# Fitting a nanobody to a bacterial plasmid stabilization protein

This site on a bacterial plasmid stabilization protein mixes glutamates with hydrophobic side chains on helices beside a short strand. A binder must cover the greasy patches without burying charges that have no partner. All structures and binding outcomes here are computed, not measured.

Target: MKIVWTDEALADIEWIVEQVAEYASPESAYRYLEEFEKIVELASHFPKMGKLGQVKGTRELYPIKGKYRIVYHQPSENILEVITVVMARKLYP

Starting nanobody: QVQLQESGGGLVQPGGSLRLSCAASGFAGGSYYDYWVRQAPEKGLEWVSTIRTSSGKTYYADSVKGRFTVSRDNAKNTLYLQMNSLKPEDAAQYYCAKFGSDSSYYYGFYRGQGTQVTVSS

Folding the sequences together gives this model.
Amino acid sequence: MKIVWTDEALADIEWIVEQVAEYASPESAYRYLEEFEKIVELASHFPKMGKLGQVKGTRELYPIKGKYRIVYHQPSENILEVITVVMARKLYP
Amino acid sequence: QVQLQESGGGLVQPGGSLRLSCAASGFAGGSYYDYWVRQAPEKGLEWVSTIRTSSGKTYYADSVKGRFTVSRDNAKNTLYLQMNSLKPEDAAQYYCAKFGSDSSYYYGFYRGQGTQVTVSS
């Protein structure tokens, strides 16, 4: 299954990576991005593994010991689309 | 489709220098973050360096600061690691990794096969 990231999701990733690099460490920023990609890749093989999301038709993943929430859906049988990445306590939508 | 190929590894004496290259193909829009990581025998993967593609901002592990320099040649789509003042503890398989889009405009984290750096007297 192919993984697509929306422009919003990519901007979210860039913001998170830069915040983690500045306020924690550049090594942590690398590890966070790697963990985000790994869990999304896993979801591309098991698309129902995420919890049902707050928005109808979406599901949610909770990487980094539950600190972040990745919101995704399947626009087709062959595509998993990441819609946004936010801190888990932030309201979404 | 996306291919990363590291080169420039080899045997060098302590205090010597090497320049690693990572040639990339199959990216449609380029990458967002480029990385060097390394793995010594019987050890886990260690982060070495990052370059943010949009700004050129660079980051280094404390163990290599002042000795290693990461850079990119955008025209050649090639990532470099200049390694100076090499130490025995720098000996490892070095991998490049990139977060970016493939030729079909799908994003992912891509990693090469690595190149071996050996430091011995």

Numbering is sequential along each chain, not by antibody convention. Each nanobody mutant is compared with the baseline, the best design so far, and its substitutions carry forward only where stated.

## F99M, Y107W, F109T

Q: In CDR3, Phe99 packs against target Leu10 and Leu33, Tyr107 against target Trp5 and Leu10, and Phe109 against target Tyr30, Leu33, Glu34 and Glu37. Do F99M, Y107W and F109T together improve affinity?

A: No, predicted affinity drops sharply. No reliable pose emerges, so contacts cannot show which substitution is responsible.

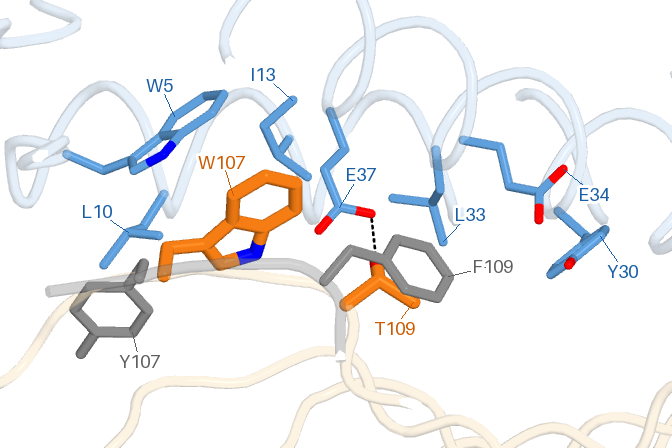
Y107W and F109T near target Trp5, Leu10 and Tyr30, with old side chains gray, new ones orange and target residues blue. Throughout, dashed lines are the polar contacts of just the one model drawn; some don't hold up in repeat predictions, and the text doesn't count them.

## Y32N

Q: Tyr32 in CDR1 rests against target Glu14. Would the Y32N mutant bind better or worse than the baseline?

A: Much worse, by prediction. Its placement is uncertain, but asparagine may offer too little nonpolar surface here.

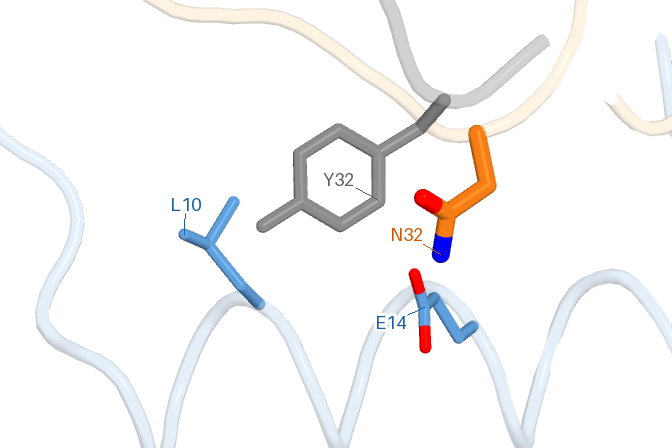
Y32N laid onto the baseline's pose, beside target Leu10 and Glu14.

## F109L

Q: Phe109 in CDR3 lies across target Tyr30, Leu33, Glu34 and Glu37. Should F109L alone go into affinity maturation?

A: No; it seems to undermine predicted binding severely. The ring may be missed in this background, though there is no dependable pose to confirm that.

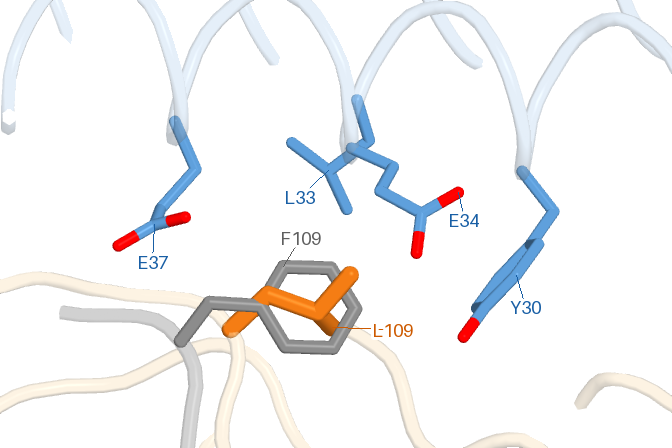
F109L beside target Tyr30, Leu33, Glu34 and Glu37.

## Y32I, Y105G, F109L

Q: The binder's Tyr32 and Phe109 make the contacts just described, while Tyr105 in CDR3 has no steady partner. Is combining Y32I, Y105G and F109L deleterious?

A: No; it is predicted to be highly advantageous, and this mutant becomes the baseline. Ile32 meets target Glu14, Gly105 grazes target Ile3 and Val4, and Leu109 covers target Tyr30, Glu34 and Glu37. Since F109L alone fares badly, the gain presumably depends on one or both companions. Glycine might let CDR3 settle against the target strand.

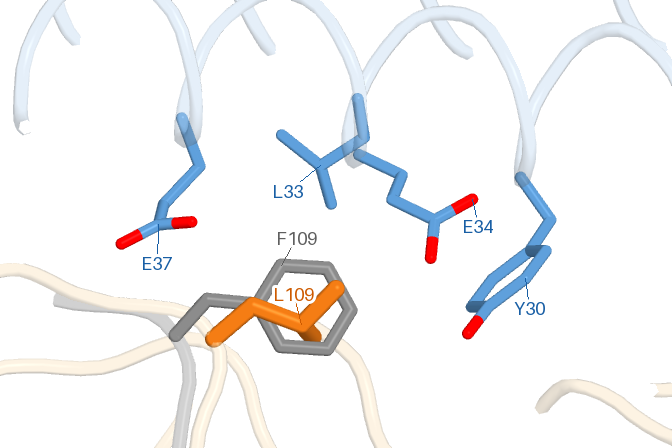
F109L in the triple mutant, with target Tyr30, Leu33, Glu34 and Glu37.

## T58I

Q: Thr58 in CDR2 makes no lasting contact with the target. Does T58I improve affinity?

A: Yes, computed affinity improves, and T58I joins the baseline. Ile58 has no steady partner either, but binder Ser54 gains a hydrogen bond to target Glu14, suggesting an indirect effect on the loop.

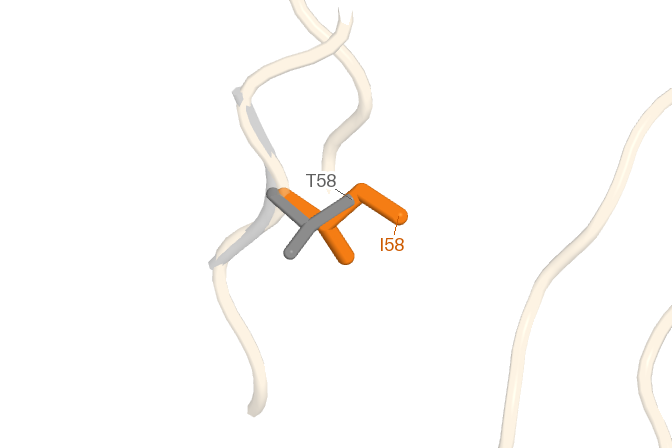
T58I, with no target residue close enough to draw.

## I32F, Y59I, L109Y

Q: Ile32 now brushes target Leu10 and Glu14, and Leu109 meets target Glu34 and Glu37. Tyr59 in CDR2 hydrogen-bonds to target Glu18 and covers target Ala21 and Pro26. Would the I32F, Y59I, L109Y mutant bind better or worse?

A: Far worse in the model, with no trustworthy pose. Isoleucine cannot supply Tyr59's hydrogen bond, but either new ring could also be responsible.

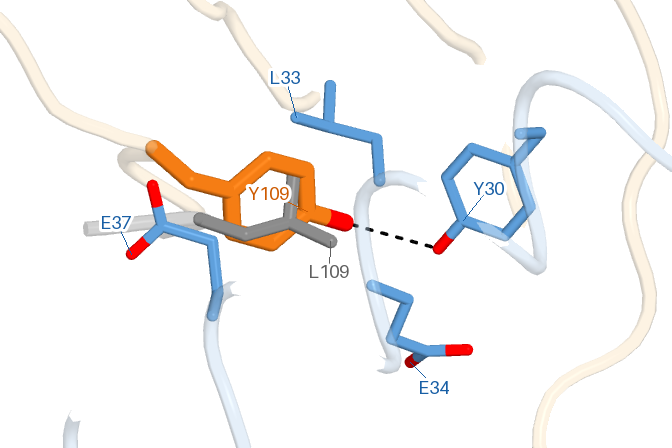
L109Y near target Tyr30, Leu33, Glu34 and Glu37.

## Y106T

Q: Tyr106 in CDR3 lies against target Lys2 and Ile3 and hydrogen-bonds to target Glu41. Should Y106T be taken forward?

A: Yes; it seems to boost predicted binding and enters the baseline. Thr106 keeps only the packing against target Ile3, so the contacts do not explain the gain. A smaller side chain may fit more easily beside the strand.

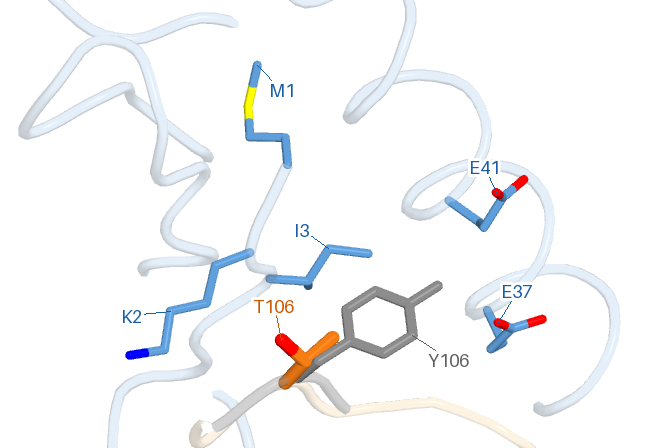
Y106T with target Lys2, Ile3 and Glu41.

## Y33L, Y35N, L109R

Q: In CDR1, Tyr33 contacts target Glu14, Val17 and Glu18, hydrogen-bonding to Glu18 and the Glu14 backbone, while Tyr35 covers target Tyr30 and Leu33. Leu109 meets target Glu34 and Glu37. Are Y33L, Y35N and L109R together deleterious?

A: Yes, strongly so in the prediction. The new leucine touches target Val17 and Leu33, Asn35 retains only target Tyr30, and Arg109 forms a salt bridge with target Glu34. Hydrogen bonds from binder Tyr59 to target Glu18 and from the binder's Leu45 backbone to target Arg31 disappear. The new charge pair apparently cannot repay these losses.

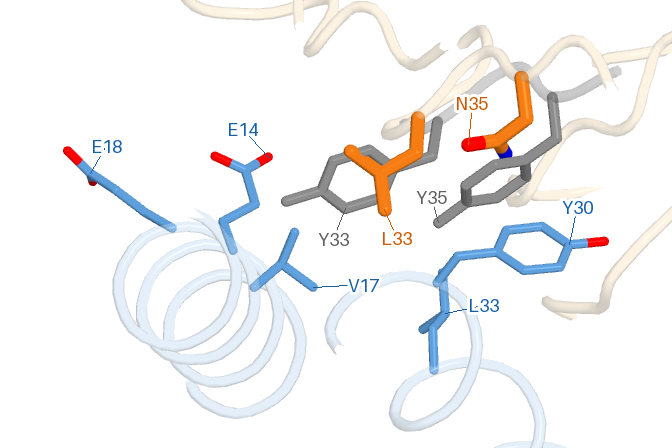
Y33L and Y35N facing target Glu14, Val17, Glu18, Tyr30 and Leu33.

## R52Y

Q: Arg52 in CDR2 packs against target Glu14 and Glu18 and forms salt bridges with them. Does R52Y improve affinity?

A: No, modelled affinity falls steeply. Tyr52 lies against target Val17 and Ala21 instead. Binder Tyr33 and Tyr59 lose their hydrogen bonds to target Glu18, although binder Ser55 gains one. The positive charge probably anchors this polar network.

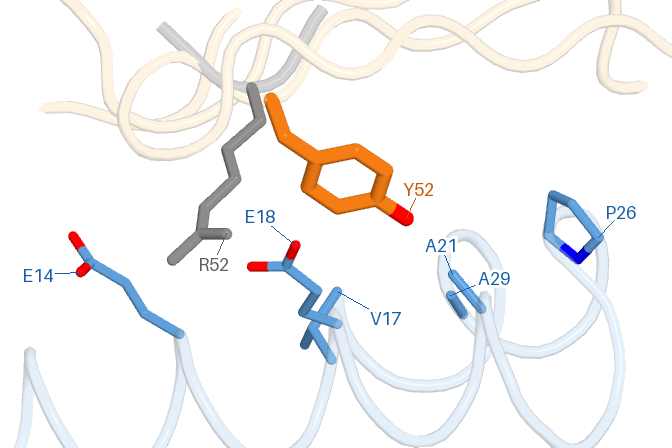
R52Y among target Glu14, Val17, Glu18 and Ala21.

## R52W

Q: R52W puts a larger ring where Arg52 pairs with target Glu14 and Glu18. Would this mutant bind better or worse?

A: Worse than the baseline, by prediction. Trp52 spreads over target Ile13, Glu14, Val17 and Leu33, while binder Tyr33 shifts from target Glu14 and Val17 to target Leu33 and Glu37. Extra packing seems a poor exchange for complementary charge.

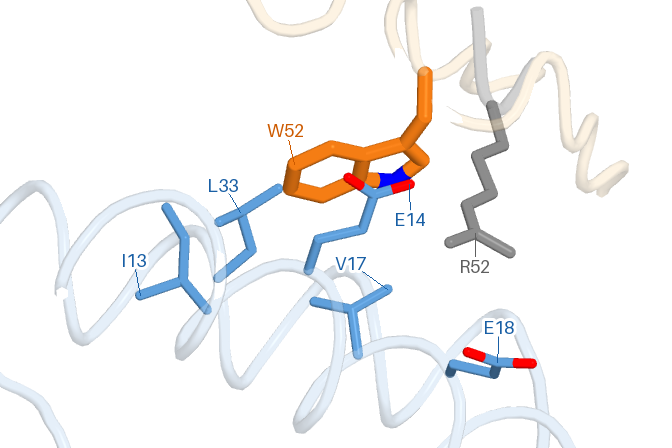
R52W with target Ile13, Glu14, Val17, Glu18 and Leu33.

## T106N

Q: Thr106 in CDR3 sits against target Ile3. Does T106N belong in affinity maturation?

A: It is optional; predicted binding seems unaffected, so threonine stays. Asn106 touches target Lys2 and hydrogen-bonds to the target's Ile3 backbone, perhaps merely replacing a bond to water.

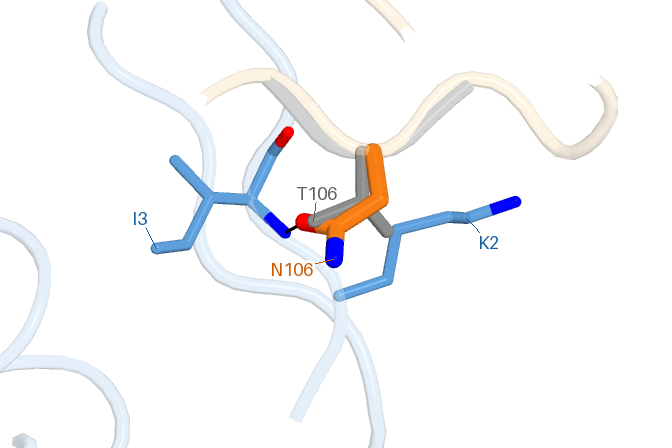
T106N beside target Lys2 and Ile3.

## R52Y, Y59K, G108Q

Q: Arg52 bridges target Glu14 and Glu18, Tyr59 engages target Glu18, Ala21 and Pro26, and Gly108 in CDR3 skims target Glu37. Is combining R52Y, Y59K and G108Q deleterious?

A: Yes, the computed penalty is large. Tyr52 touches target Glu18 without a salt bridge, Lys59 keeps only target Pro26, and Gln108 hydrogen-bonds to target Glu41. Binder Tyr33 and Ser54 lose hydrogen bonds to target Glu18 and Glu14, respectively. R52Y, damaging alone, could account for the result.

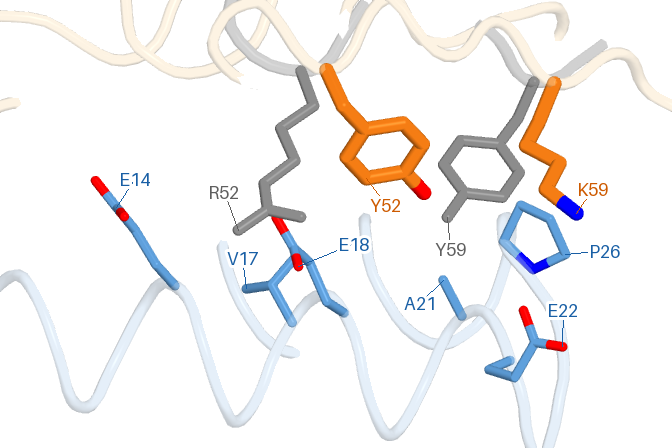
R52Y and Y59K near target Glu14, Glu18, Ala21 and Pro26.

## Y35E, Y59N, Y107V

Q: Tyr35 covers target Tyr30 and Leu33, and Tyr59 engages target Glu18, Ala21 and Pro26. Tyr107 lies against target Trp5 and Leu10 and pairs backbone to backbone with target Ile3. Do Y35E, Y59N and Y107V improve affinity?

A: No, predicted affinity drops greatly. Glu35, Asn59 and Val107 pack only against target Tyr30, Pro26 and Trp5, respectively, though the backbone pairing survives. Binder Lys57 gains a salt bridge with target Glu18, but binder Tyr33 loses its hydrogen bonds. Reduced aromatic coverage is a plausible shared cause.

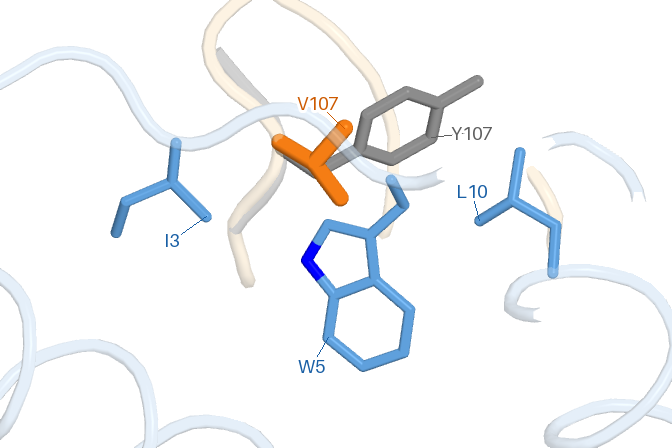
Y107V with target Ile3, Trp5 and Leu10.

## Y107W

Q: The ring of Tyr107 in CDR3 spans target Trp5 and Leu10. Would the Y107W mutant bind better or worse?

A: Neither; it is predicted to bind about the same, and tyrosine stays. Trp107 preserves that packing and the backbone bond to target Ile3, so either ring appears sufficient.

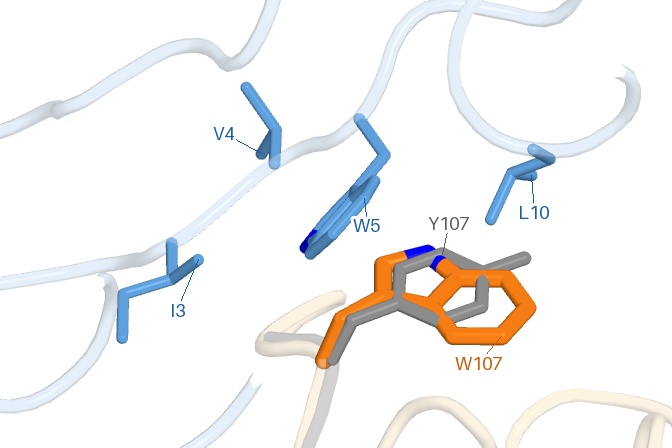
Y107W with target Ile3, Trp5 and Leu10.

## Y35V, R52D, S104E

Q: Tyr35 covers target Tyr30 and Leu33, Arg52 pairs with target Glu14 and Glu18, and the backbone of Ser104 in CDR3 hydrogen-bonds to target Lys2. Should Y35V, R52D and S104E go forward?

A: No; they seem to weaken modelled binding greatly. Glu104 keeps the backbone bond, but Val35 loses target Leu33, Asp52 sits near the like-charged target Glu14, and binder Tyr33 loses its hydrogen bonds. Repulsion likely contributes, though this mutant does not isolate it.

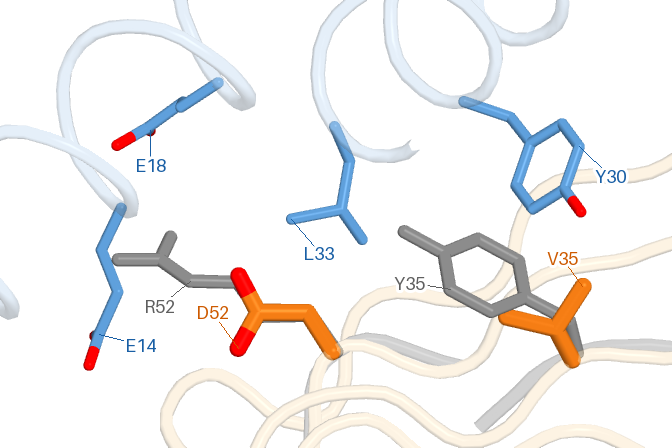
R52D and Y35V facing target Glu14, Glu18, Tyr30 and Leu33.

## Y33F, T106Q, Y107W

Q: Tyr33 covers target Val17 and hydrogen-bonds to target Glu14 and Glu18, Thr106 touches target Ile3, and Tyr107 spans target Trp5 and Leu10. Are Y33F, T106Q and Y107W together deleterious?

A: No, they are predicted to be neutral, and the baseline stands. Phe33 lacks the hydrogen bonds but still meets target Glu14 and Val17, Gln106 touches target Lys2, and Trp107 keeps tyrosine's contacts. The ring of Tyr33 may matter more than its hydroxyl, although new contacts, including a salt bridge from binder Lys57 to target Glu22, could mask a loss.

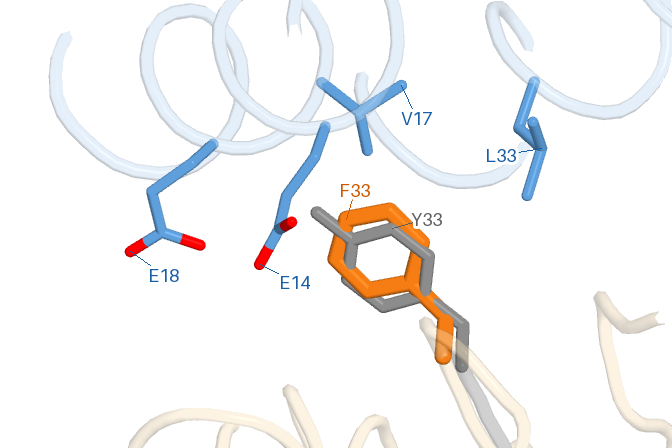
Y33F near target Glu14, Val17, Glu18 and Leu33.

## T53V

Q: Thr53 in CDR2 has no consistent target partner. Does T53V improve affinity?

A: No, computed affinity is steady, and threonine stays. Valine is similar in shape and also makes no lasting contact, which probably explains the tolerance.

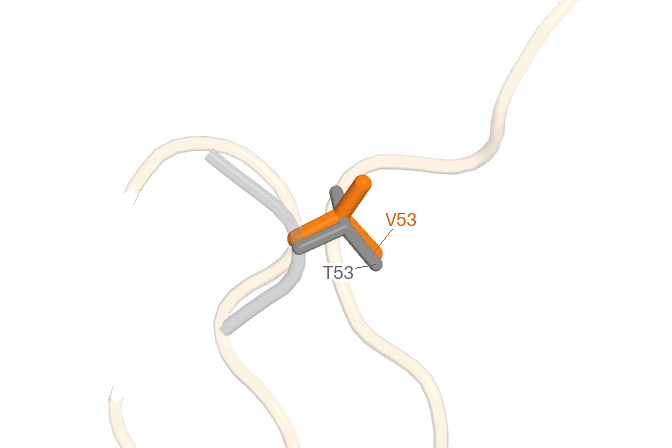
T53V, with no target residue near enough to show.

## What this target wants from a binder

The best design carries Y32I, T58I, Y105G, Y106T and F109L. It has a confidently modelled interface and is predicted to bind far better than the start.

Final nanobody: QVQLQESGGGLVQPGGSLRLSCAASGFAGGSIYDYWVRQAPEKGLEWVSTIRTSSGKIYYADSVKGRFTVSRDNAKNTLYLQMNSLKPEDAAQYYCAKFGSDSSGTYGLYRGQGTQVTVSS

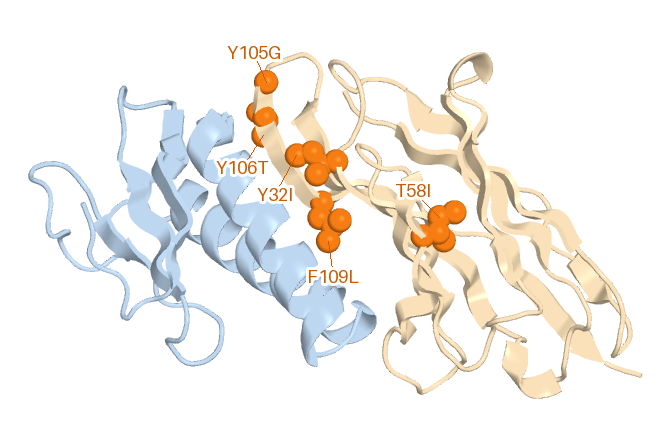
The final complex, with the target pale blue, the binder pale orange and side chains that differ from the start as orange spheres.

The predictions favor arginine at binder position 52, facing target Glu14 and Glu18 and supported by hydrogen bonds from binder Tyr33, Ser54 and Tyr59. They also favor aromatic rings at binder positions 33, 35, 59 and 107 over the hydrophobic patches, though that evidence comes mostly from combined substitutions. Framework Val37 and Trp47 pack against target Tyr30 but are never varied.

Along the target strand, binder positions 104 and 107 hydrogen-bond through their backbones, and a modest polar side chain suits 106. Isoleucine is favored at 58, apparently indirectly. The binder's Ile32, Gly105 and Leu109 are best kept as a set.

The predictions argue against aromatic or acidic residues at binder position 52, asparagine at 32, F109L on its own, and stripping several interface rings at once.